# Mutating an antibody against a Methanospirillum protein adenylyltransferase

The starting design is an antibody Fv that sits across a helical stretch of its target, a protein adenylyltransferase from Methanospirillum (possibly just one domain of it). All structures and binding effects here come from a model's predictions, and none is measured.

Target sequence: MKQENLPKLNKKVISHLSTIQKACTRHRVEKLAVFGSVLTEKGNPGDIDILVTFHDMDPVQYMHEYFGLESALEKIFNLPIDLVEENAIRNPVFREIIAESSIIVYAST

Starting design: VH: EVQLVESGGGLVQPGGSLRLSCAASGFTIGDYFMNWVRQAPGKGLEWVSYIMRGQGGAYYADSVKGRFTISRDNAKNSLYLQMNSLRAEDTAVYYCARFDSIQYEGYPYALFTYWGQGTLVTVSS VL: DIVMTQSPLSLPVTPGEPASISCRSSQSLLNPDGLSYLDWYLQKPGQSPQLLIYLASNRASGVPDRFSGSGSGTDFTLKISRVEAEDVGVYYCMQHSSTFTFGQGTRLEIK

A model of the two together, with the target as the first chain:
């Protein structure tokens, strides 16, 4: 959605954008953003840091979609995924850092 | 060897509060979804709550939502359940349990594989 | 909410004989992947629950092959081909297609 953010994304994210968005649709994701080292073109991260918001679900459906999305993204990137739910962040310093630095890659309408 | 040891159970009056602990050994508690499951005397099992691994959130059964809070202290490798506004129907043995994710035909599937011995909470006037 | 109903609630069995436990759900447990999200647990006397069967029919690690599970959708069965003394306890089915719901349990006893 935001054109100014696309040049800042790692090429691995950009090259898989369509597949990432399909995984988000399948796993009931409302919004997905990347943060951390994947935000640099020169970054070669040991994992991919993902900020996610899911649509409302019961706790078991949420658990299944969490593991399903994590597994799908691990297959896409061939790297470990650090999947963080935005609404569950308790550390206010961490929340502020992520809010300032994350780039949205998927949002449902 | 994975071990989970619950403590903190006891007798409490209706409306009271109690904090349960679960000490984990043989694994890092922050790497797993951790759960509380309870069993009323002479009754079956009821899931209470889980907390996600890492910096993830917490989820609750409708019967305890708003009254119970699950939390984790990674430095002590321990899980907690803060129980407020306790009711007689909260009387149960409370188990700490770990989810393990397995791969079934390429898909992840979560299972309750490790359980503690339980701690008894009695809510009575 | 999904209701899980087990039968029988009490199951006396002579050692060496087969046993069969039924579990029914009020709604289909089939998920879009075609799998039924139903697991079986055993709680031996004085112990915490232990996993026996996952996804209706798969034995958990270390579970003897005399235990088998079957069924799909709404009707599920746990069978023990030859009951041994160590098999006594309460057997629970548990669904996790929507929330976590355990059956009320089946108490298996020798004799």
């Amino acid at each position: 959605m935001k054109q100014e953010n696309l040049p800042k994304l790692n090429k691995k994210v950009i090259s898989h954008l369509s597949t990432i968005q399909k995984a988000c649709t399948r796993h009931r994701v409302e919004k997905l953003a990347v943060f951390g080292s994947v935000l640099t073109e020169k970054g070669n991260p040991g994992d991919i840091d993902i900020l996610v918001t899911f649509h409302d679900m019961d706790p078991v459906q949420y658990m299944h979609e969490y593991f399903g999305l994590e597994s799908a993204l691990e297959k896409i990137f061939n790297l470990p995924i650090d999947l963080v739910e935005e609404n569950a962040i308790r550390n206010p310093v961490f929340r502020e850092i992520i809010a300032e630095s994350s780039i949205i890659v998927y949002a449902s309408t | 060897e994975v071990q989970l040891v619950e403590s903190g159970g006891g007798l409490v009056q209706p409306g009271g509060s109690l904090r349960l602990s679960c000490a984990a050994s043989g694994f890092t508690i922050g790497d797993y979804f951790m759960n509380w499951v309870r069993q009323a005397p002479g009754k079956g099992l009821e899931w209470v709550s889980y907390i996600m691994r890492g910096q993830g959130g917490a989820y609750y059964a409708d019967s305890v939502k708003g009254r119970f809070t699950i939390s984790r202290d990674n430095a002590k490798n321990s899980l907690y359940l803060q129980m407020n506004s306790l009711r007689a129907e909260d009387t149960a043995v409370y188990y700490c349990a770990r989810f393990d994710s397995i791969q079934y035909e390429g898909y992840p599937y979560a299972l309750f594989t490790y359980w503690g011995q339980g701690t008894l909470v009695t809510v009575s006037s | 909410d999904i209701v899980m109903t087990q039968s029988p609630l009490s199951l006396p069995v002579t050692p060496g004989e087969p046993a069969s436990i039924s579990c029914r759900s009020s709604q289909s447990l089939l998920n879009p992947d075609g799998l039924s999200y139903l697991d079986w647990y055993l709680q031996k006397p004085g112990q915490s629950p232990q996993l026996l069967i996952y996804l209706a029919s798969n034995r958990a690690s270390g579970v003897p092959d005399r235990f088998s599970g079957s069924g799909s959708g709404t009707d599920f069965t746990l069978k023990i081909s030859r009951v041994e003394a160590e098999d006594v306890g309460v057997y629970y089915c548990m669904q996790h297609s929507s929330t976590f719901t355990f059956g009320q349990g089946t108490r298996l006893e020798i004799k």

Numbering runs sequentially along each chain, rather than by an antibody scheme. Antibody residues are marked heavy or light, and all others belong to the target.

Heavy Phe33, Tyr50, Met52 and Tyr59, together with CDR-H3, cover the helical face formed by Pro59, Tyr62, Met63, Tyr66 and Phe67. Heavy Arg53 forms a salt bridge with Glu70, while the light chain meets Asp58, Val60, Met63 and His64. Each step is compared with the reference, the best design so far.

## Step 1

What do heavy p.Gly57His, p.Pro108Tyr and p.Ala110Trp do together?

Prediction: The variant is far less likely to bind, by the model, and is not kept.

In the reference, heavy Gly57 in CDR-H2 grazes Glu85 and Ala88. In CDR-H3, heavy Pro108 rests on Phe67 and Ser71, and heavy Ala110 on Met63 and Phe67. Three large rings may crowd these sites, but the model finds no reliable arrangement for the variant, so the cause is uncertain.

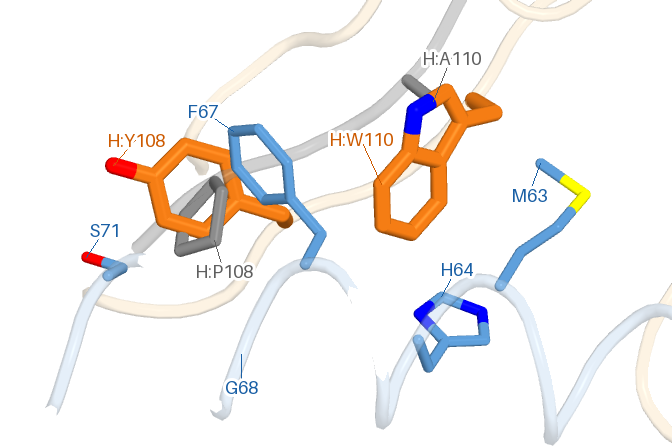
Heavy p.Ala110Trp and p.Pro108Tyr near target Met63, Phe67 and Ser71, with old side chains gray, new ones orange and target residues blue. These views use one predicted model apiece and draw its polar contacts as dashes; only those that persist from model to model count as bonds in the text.

## Step 2

How does heavy p.Gln55Trp, in CDR-H2, affect the complex?

Prediction: Binding is expected to stay about the same, and the reference stands.

The glutamine lies against Phe94, and tryptophan extends that contact to Val84 and Ile89. This hydrophobic patch appears to have room for a large ring, although covering more of it brings no clear benefit here.

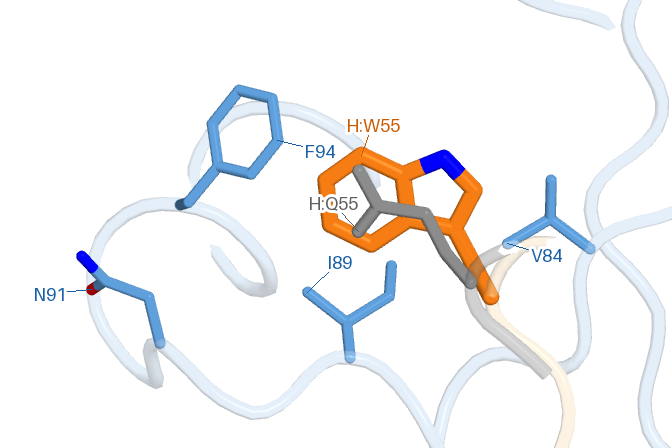
Heavy p.Gln55Trp beside target Val84, Ile89 and Phe94.

## Step 3

What follows from heavy p.Gln55Pro with light p.Ser98Ala?

Prediction: The pair is expected to hurt binding and is dropped.

Proline at heavy 55 trades contact with Phe94 for Val84. In CDR-L3, alanine lacks the hydroxyl of light Ser98, and the hydrogen bond to Asp58 disappears. That loss or a stiffer CDR-H2 could outweigh the packing that light His96 gains on His64.

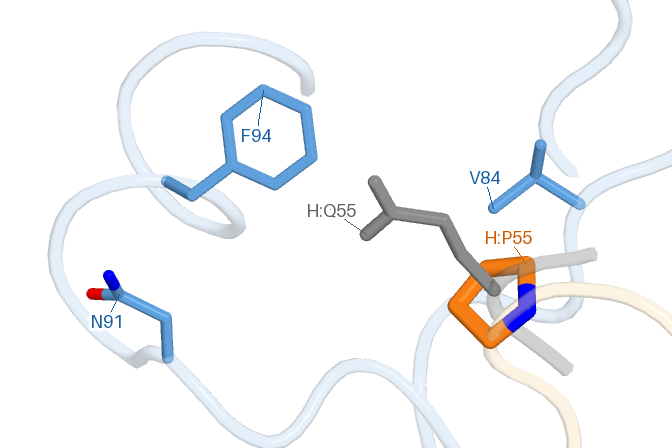
Heavy p.Gln55Pro beside target Val84 and Phe94.

## Step 4

What is the effect of heavy p.Ala110Gly?

Prediction: This mutation is predicted to stabilize the complex, and the variant becomes the reference.

The alanine packs against Met63 and Phe67, whereas glycine only brushes Phe67. Meanwhile heavy Phe99 gains contact with Phe67 and light His96 packs against His64, though heavy Gln55 eases away from Phe94. Removing a methyl group may give CDR-H3 the room or flexibility to let neighbouring residues settle onto the helix.

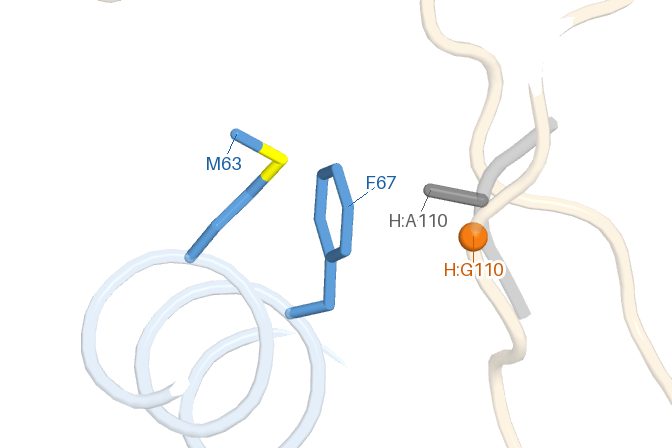
Heavy p.Ala110Gly beside target Met63 and Phe67.

## Step 5

How does the design fare with heavy p.Gln55Asn, light p.Tyr37Glu and light p.Phe100Met?

Prediction: It is predicted to bind much more weakly, so the reference is unchanged.

Heavy Gln55 makes only glancing contacts in the reference, but light Tyr37 in CDR-L1 leans on His64, and light Phe100 in CDR-L3 covers Val60 and Met63. Replacing both rings with flexible side chains, one charged, plausibly undermines the light chain's packing. The variant's placement is too uncertain to confirm this.

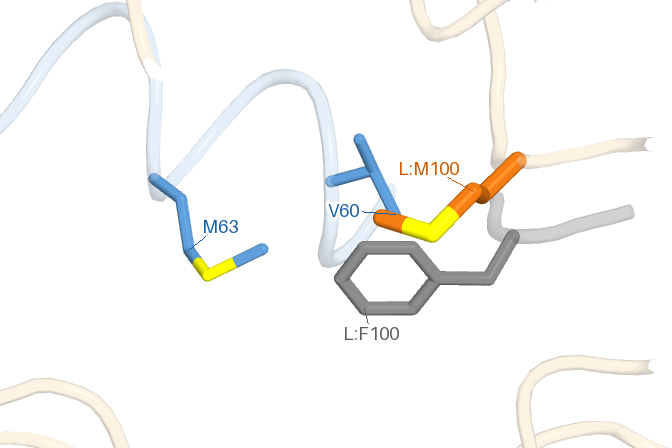
Light p.Phe100Met beside target Val60 and Met63.

## Step 6

What happens when heavy p.Phe99Leu accompanies light p.Phe100Met?

Prediction: Together they are predicted to destabilize the complex severely, and neither is kept.

Leucine in CDR-H3 preserves the contacts with Met63 and Phe67, and heavy Pro108 gains one with Gly68. Methionine at light 100 still reaches Val60 but loses Met63. The latter mutation also appears in step 5, suggesting that its ring matters, though it is never tested alone.

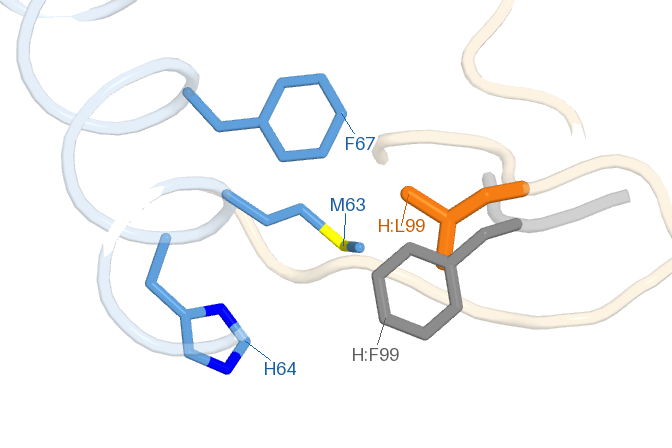
Heavy p.Phe99Leu beside target Met63, His64 and Phe67.

## Step 7

What comes of heavy p.Arg53Ala, heavy p.Phe99Asp and light p.Ser97Tyr?

Prediction: By the model, binding becomes far less likely, and the set is discarded.

No dependable structure emerges, so any explanation rests on the reference. Alanine cannot reproduce the salt bridge from heavy Arg53 to Glu70, and aspartate puts a charge where heavy Phe99 meets nonpolar Met63 and Phe67. Tyrosine adds bulk where light Ser97 just grazes Gln61. Any of these could contribute.

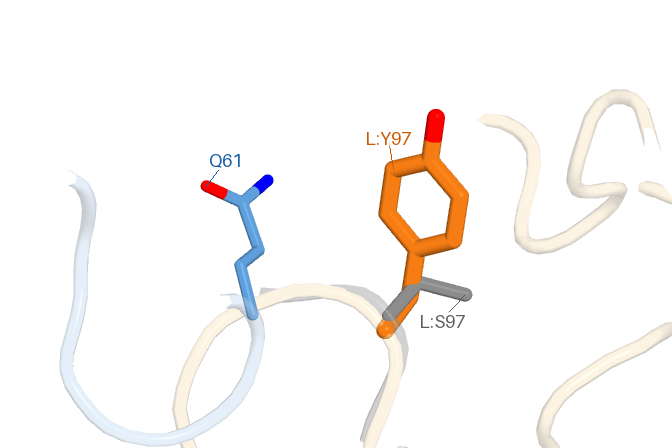
Light p.Ser97Tyr near target Gln61, with the variant laid onto the earlier design's pose.

## Step 8

What do heavy p.Phe33Tyr, heavy p.Tyr50Val and light p.Thr99Ser do to binding?

Prediction: They are expected to hurt it greatly, and the reference stays.

Heavy Phe33 in CDR-H1 nestles against Met63, Tyr66 and Phe67, where an added hydroxyl may fit poorly. Heavy Tyr50 packs on Pro59 and Met63 and hydrogen-bonds to the Pro59 backbone, a bond valine's side chain cannot make. Light Thr99 contacts Asp58, partly through a backbone hydrogen bond. The model cannot place the variant reliably, and the three effects remain entangled.

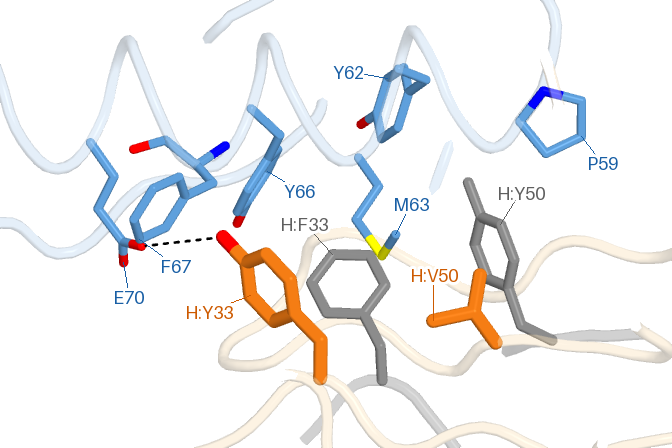
Heavy p.Phe33Tyr and p.Tyr50Val among target Pro59, Met63, Tyr66 and Phe67.

## Step 9

How do heavy p.Arg53Lys and light p.His96Gln compare with the reference?

Prediction: The variant is predicted to bind more tightly and is the new reference.

Lysine retains both the Glu70 salt bridge and the packing on Tyr66. Glutamine still packs against His64 and hydrogen-bonds to it, although a backbone bond is lost. CDR-H3 also shifts: heavy Pro108 leaves Ser71 for His64 and Gly68, heavy Tyr109 reaches His64, and heavy Gly106 loses its bond to Lys75. Closer packing around His64 may explain the gain, which cannot be assigned to either mutation alone.

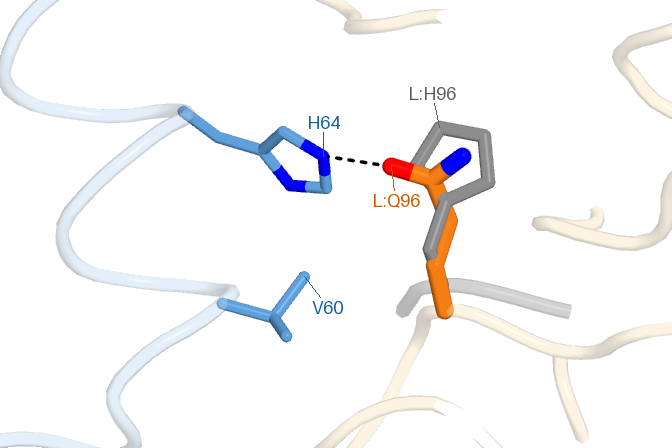
Light p.His96Gln beside target Val60 and His64.

## Step 10

What does heavy p.Gln103Val do in CDR-H3?

Prediction: Weaker binding is predicted, so the glutamine stays.

The glutamine only skims Phe67 and Ser71, and valine makes no lasting contact. Heavy Pro108 and Tyr109 also lose their packing on His64. A residue at the rim can evidently matter, perhaps because a shorter, branched side chain alters the loop's shape.

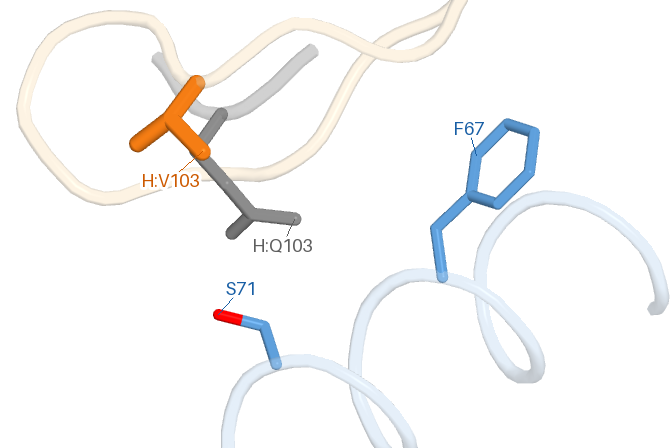
Heavy p.Gln103Val near target Phe67 and Ser71.

## Step 11

What results from heavy p.Pro108Arg with light p.Tyr37Thr?

Prediction: The complex is predicted to be strongly destabilized, and both mutations are dropped.

Arginine keeps contact with Phe67, exchanges His64 and Gly68 for Ser71, and forms a salt bridge with Glu74. Light Asp33 also pairs with Arg26, and heavy Tyr107 hydrogen-bonds to His64. However, threonine hardly reaches His64, which light Tyr37 packs against in the reference. The new polar contacts may be poor compensation for the lost packing and the proline's rigidity.

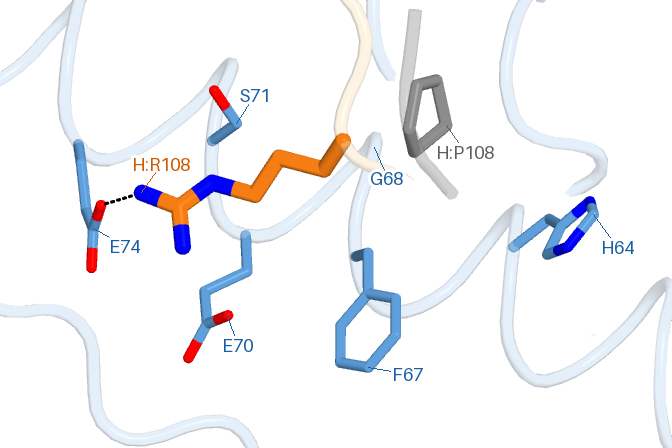
Heavy p.Pro108Arg among target His64, Phe67, Ser71 and Glu74.

## Step 12

What is the effect of heavy p.Gly110Lys with light p.Gln96Val?

Prediction: The model makes this variant much less likely to bind, and the reference holds.

Heavy Gly110 sits at the edge of His64 and Phe67, where a long, charged side chain may not fit. Valine cannot supply the side-chain hydrogen bond that glutamine offers His64. Both explanations are tentative, since the variant has no trustworthy modelled position.

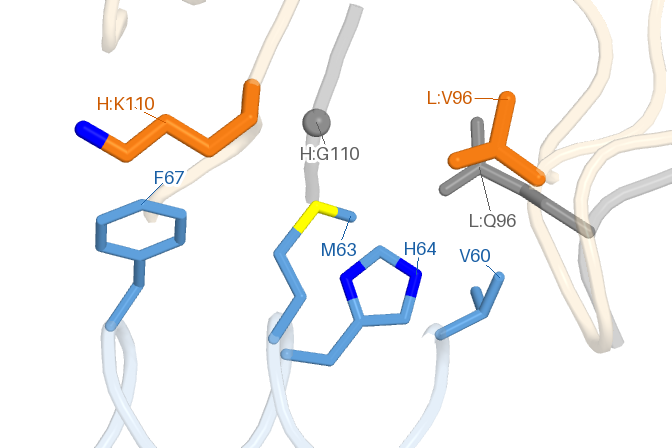
Light p.Gln96Val and heavy p.Gly110Lys near target Val60, Met63, His64 and Phe67.

## Step 13

How does the design respond to heavy p.Gln55Ile, p.Phe99Ile and p.Ser101Lys?

Prediction: The combination is expected to help binding, and all three are carried into the reference.

Heavy Ile55 exchanges Phe94 for Val84, Ala88 and Ile89, and its backbone hydrogen-bonds to that of Glu85. Heavy Gly57 gains a backbone bond to Glu85 too. Heavy Ile99 still covers Met63 and Phe67, so that site does not require a ring.

Heavy Lys101 keeps the serine's contact with Phe67 while adding a salt bridge to Glu70 and a hydrogen bond to Ser71. Elsewhere, heavy Tyr50 bonds to the Met63 backbone and heavy Trp47 meets Pro59, while heavy Tyr109 leaves His64. Added polar bonds with the central packing preserved probably explain the gain, though no mutation is isolated.

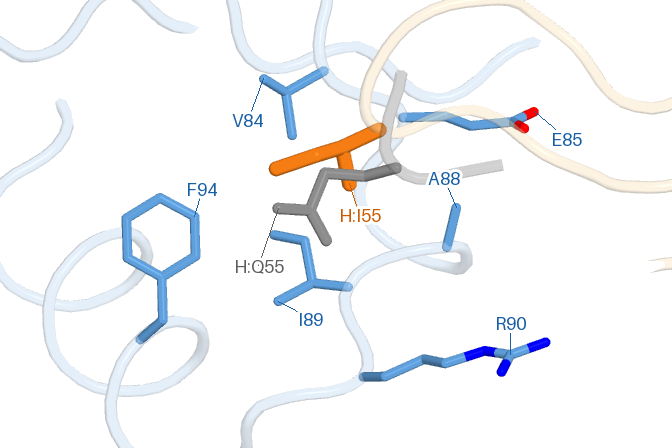
Heavy p.Gln55Ile among target Val84, Glu85, Ala88, Ile89 and Phe94.

## Step 14

What do heavy p.Gly57Pro and light p.Asp33Glu bring?

Prediction: The design is predicted to bind more weakly, and the reference is retained.

Proline packs against Tyr62 and Glu85, but it has no backbone NH, and the glycine's bond to Glu85 is lost. So are the bonds from heavy Tyr59 to Glu85 and heavy Tyr50 to Met63, although heavy Lys101 gains a salt bridge with Glu74. Neither acid at light 33 contacts the target steadily, which points toward the proline as the cause.

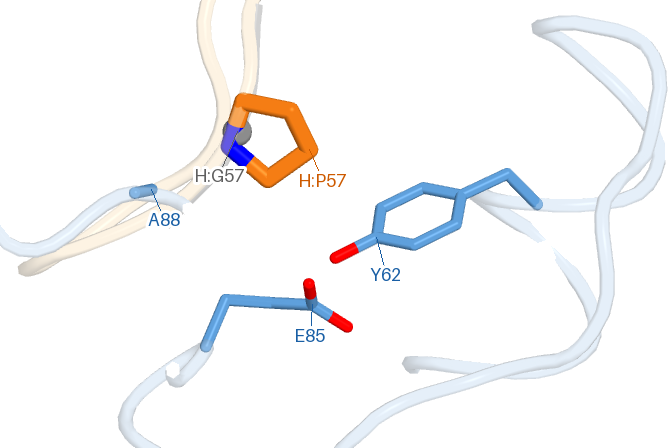
Heavy p.Gly57Pro beside target Tyr62, Glu85 and Ala88.

## Step 15

What happens when heavy p.Gly57Pro is paired with light p.Thr99Val?

Prediction: This pairing is expected to hurt binding and is not adopted.

Light 99 only brushes Asp58 and Val60, whether threonine or valine. The proline variant loses the same hydrogen bonds as in step 14 and again gains the Glu74 salt bridge, while heavy Trp47 slips off Pro59. The repeated pattern suggests that proline disturbs how CDR-H2 meets the target.

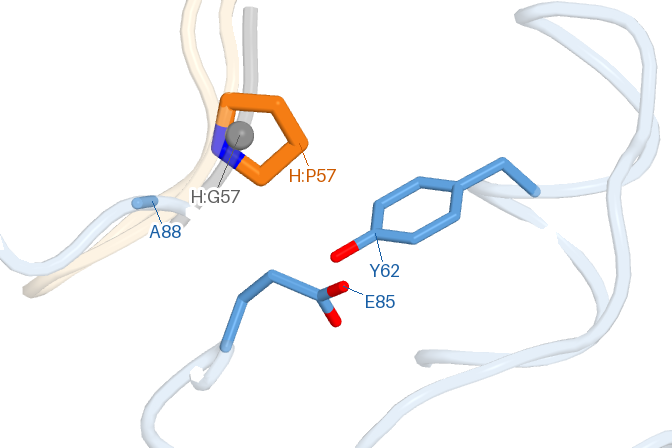
Heavy p.Gly57Pro near target Tyr62, Glu85 and Ala88.

## The final design and what the target wants

The best design is the reference from step 13. It carries heavy p.Arg53Lys, p.Gln55Ile, p.Phe99Ile, p.Ser101Lys and p.Ala110Gly, plus light p.His96Gln. It is predicted to bind much more tightly than the starting design, with a confidently modelled interface.

Final design: VH: EVQLVESGGGLVQPGGSLRLSCAASGFTIGDYFMNWVRQAPGKGLEWVSYIMKGIGGAYYADSVKGRFTISRDNAKNSLYLQMNSLRAEDTAVYYCARIDKIQYEGYPYGLFTYWGQGTLVTVSS VL: DIVMTQSPLSLPVTPGEPASISCRSSQSLLNPDGLSYLDWYLQKPGQSPQLLIYLASNRASGVPDRFSGSGSGTDFTLKISRVEAEDVGVYYCMQQSSTFTFGQGTRLEIK

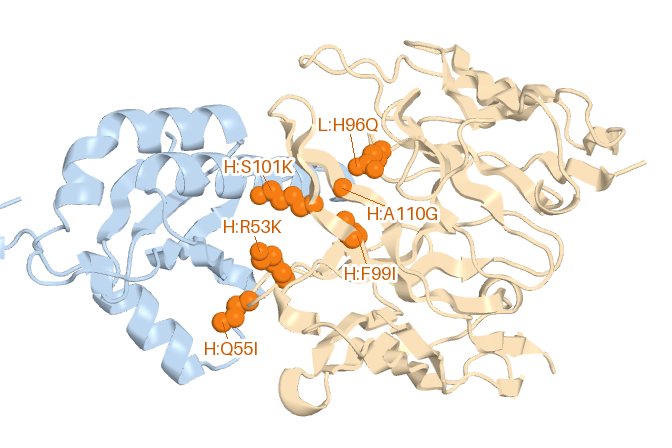
The whole final complex, with the target pale blue, the antibody pale orange and side chains that differ from the start as orange spheres.

The predictions favor hydrophobic cover for the helix around Met63 and Phe67, supplied by rings at heavy 33, heavy 50 and light 100, with isoleucine accepted at heavy 99. Around His64 they favor light Tyr37 and a hydrogen-bonding residue such as glutamine at light 96. CDR-H3 fares best with glycine at heavy 110, proline at heavy 108 and glutamine at heavy 103.

At the edges, the favored design offers Glu70 positive charges from heavy 53 and 101, and Asp58 a hydroxyl from light Ser98. Heavy Ile55 covers Val84, Ala88 and Ile89, while heavy Gly57 and Tyr59 hydrogen-bond to Glu85.

The predictions argue against bulk at heavy 110, proline at heavy 57, charge against Met63, and giving up central packing for peripheral salt bridges. Most of these preferences come from combined mutations, so they are less certain than the effects of those tested alone.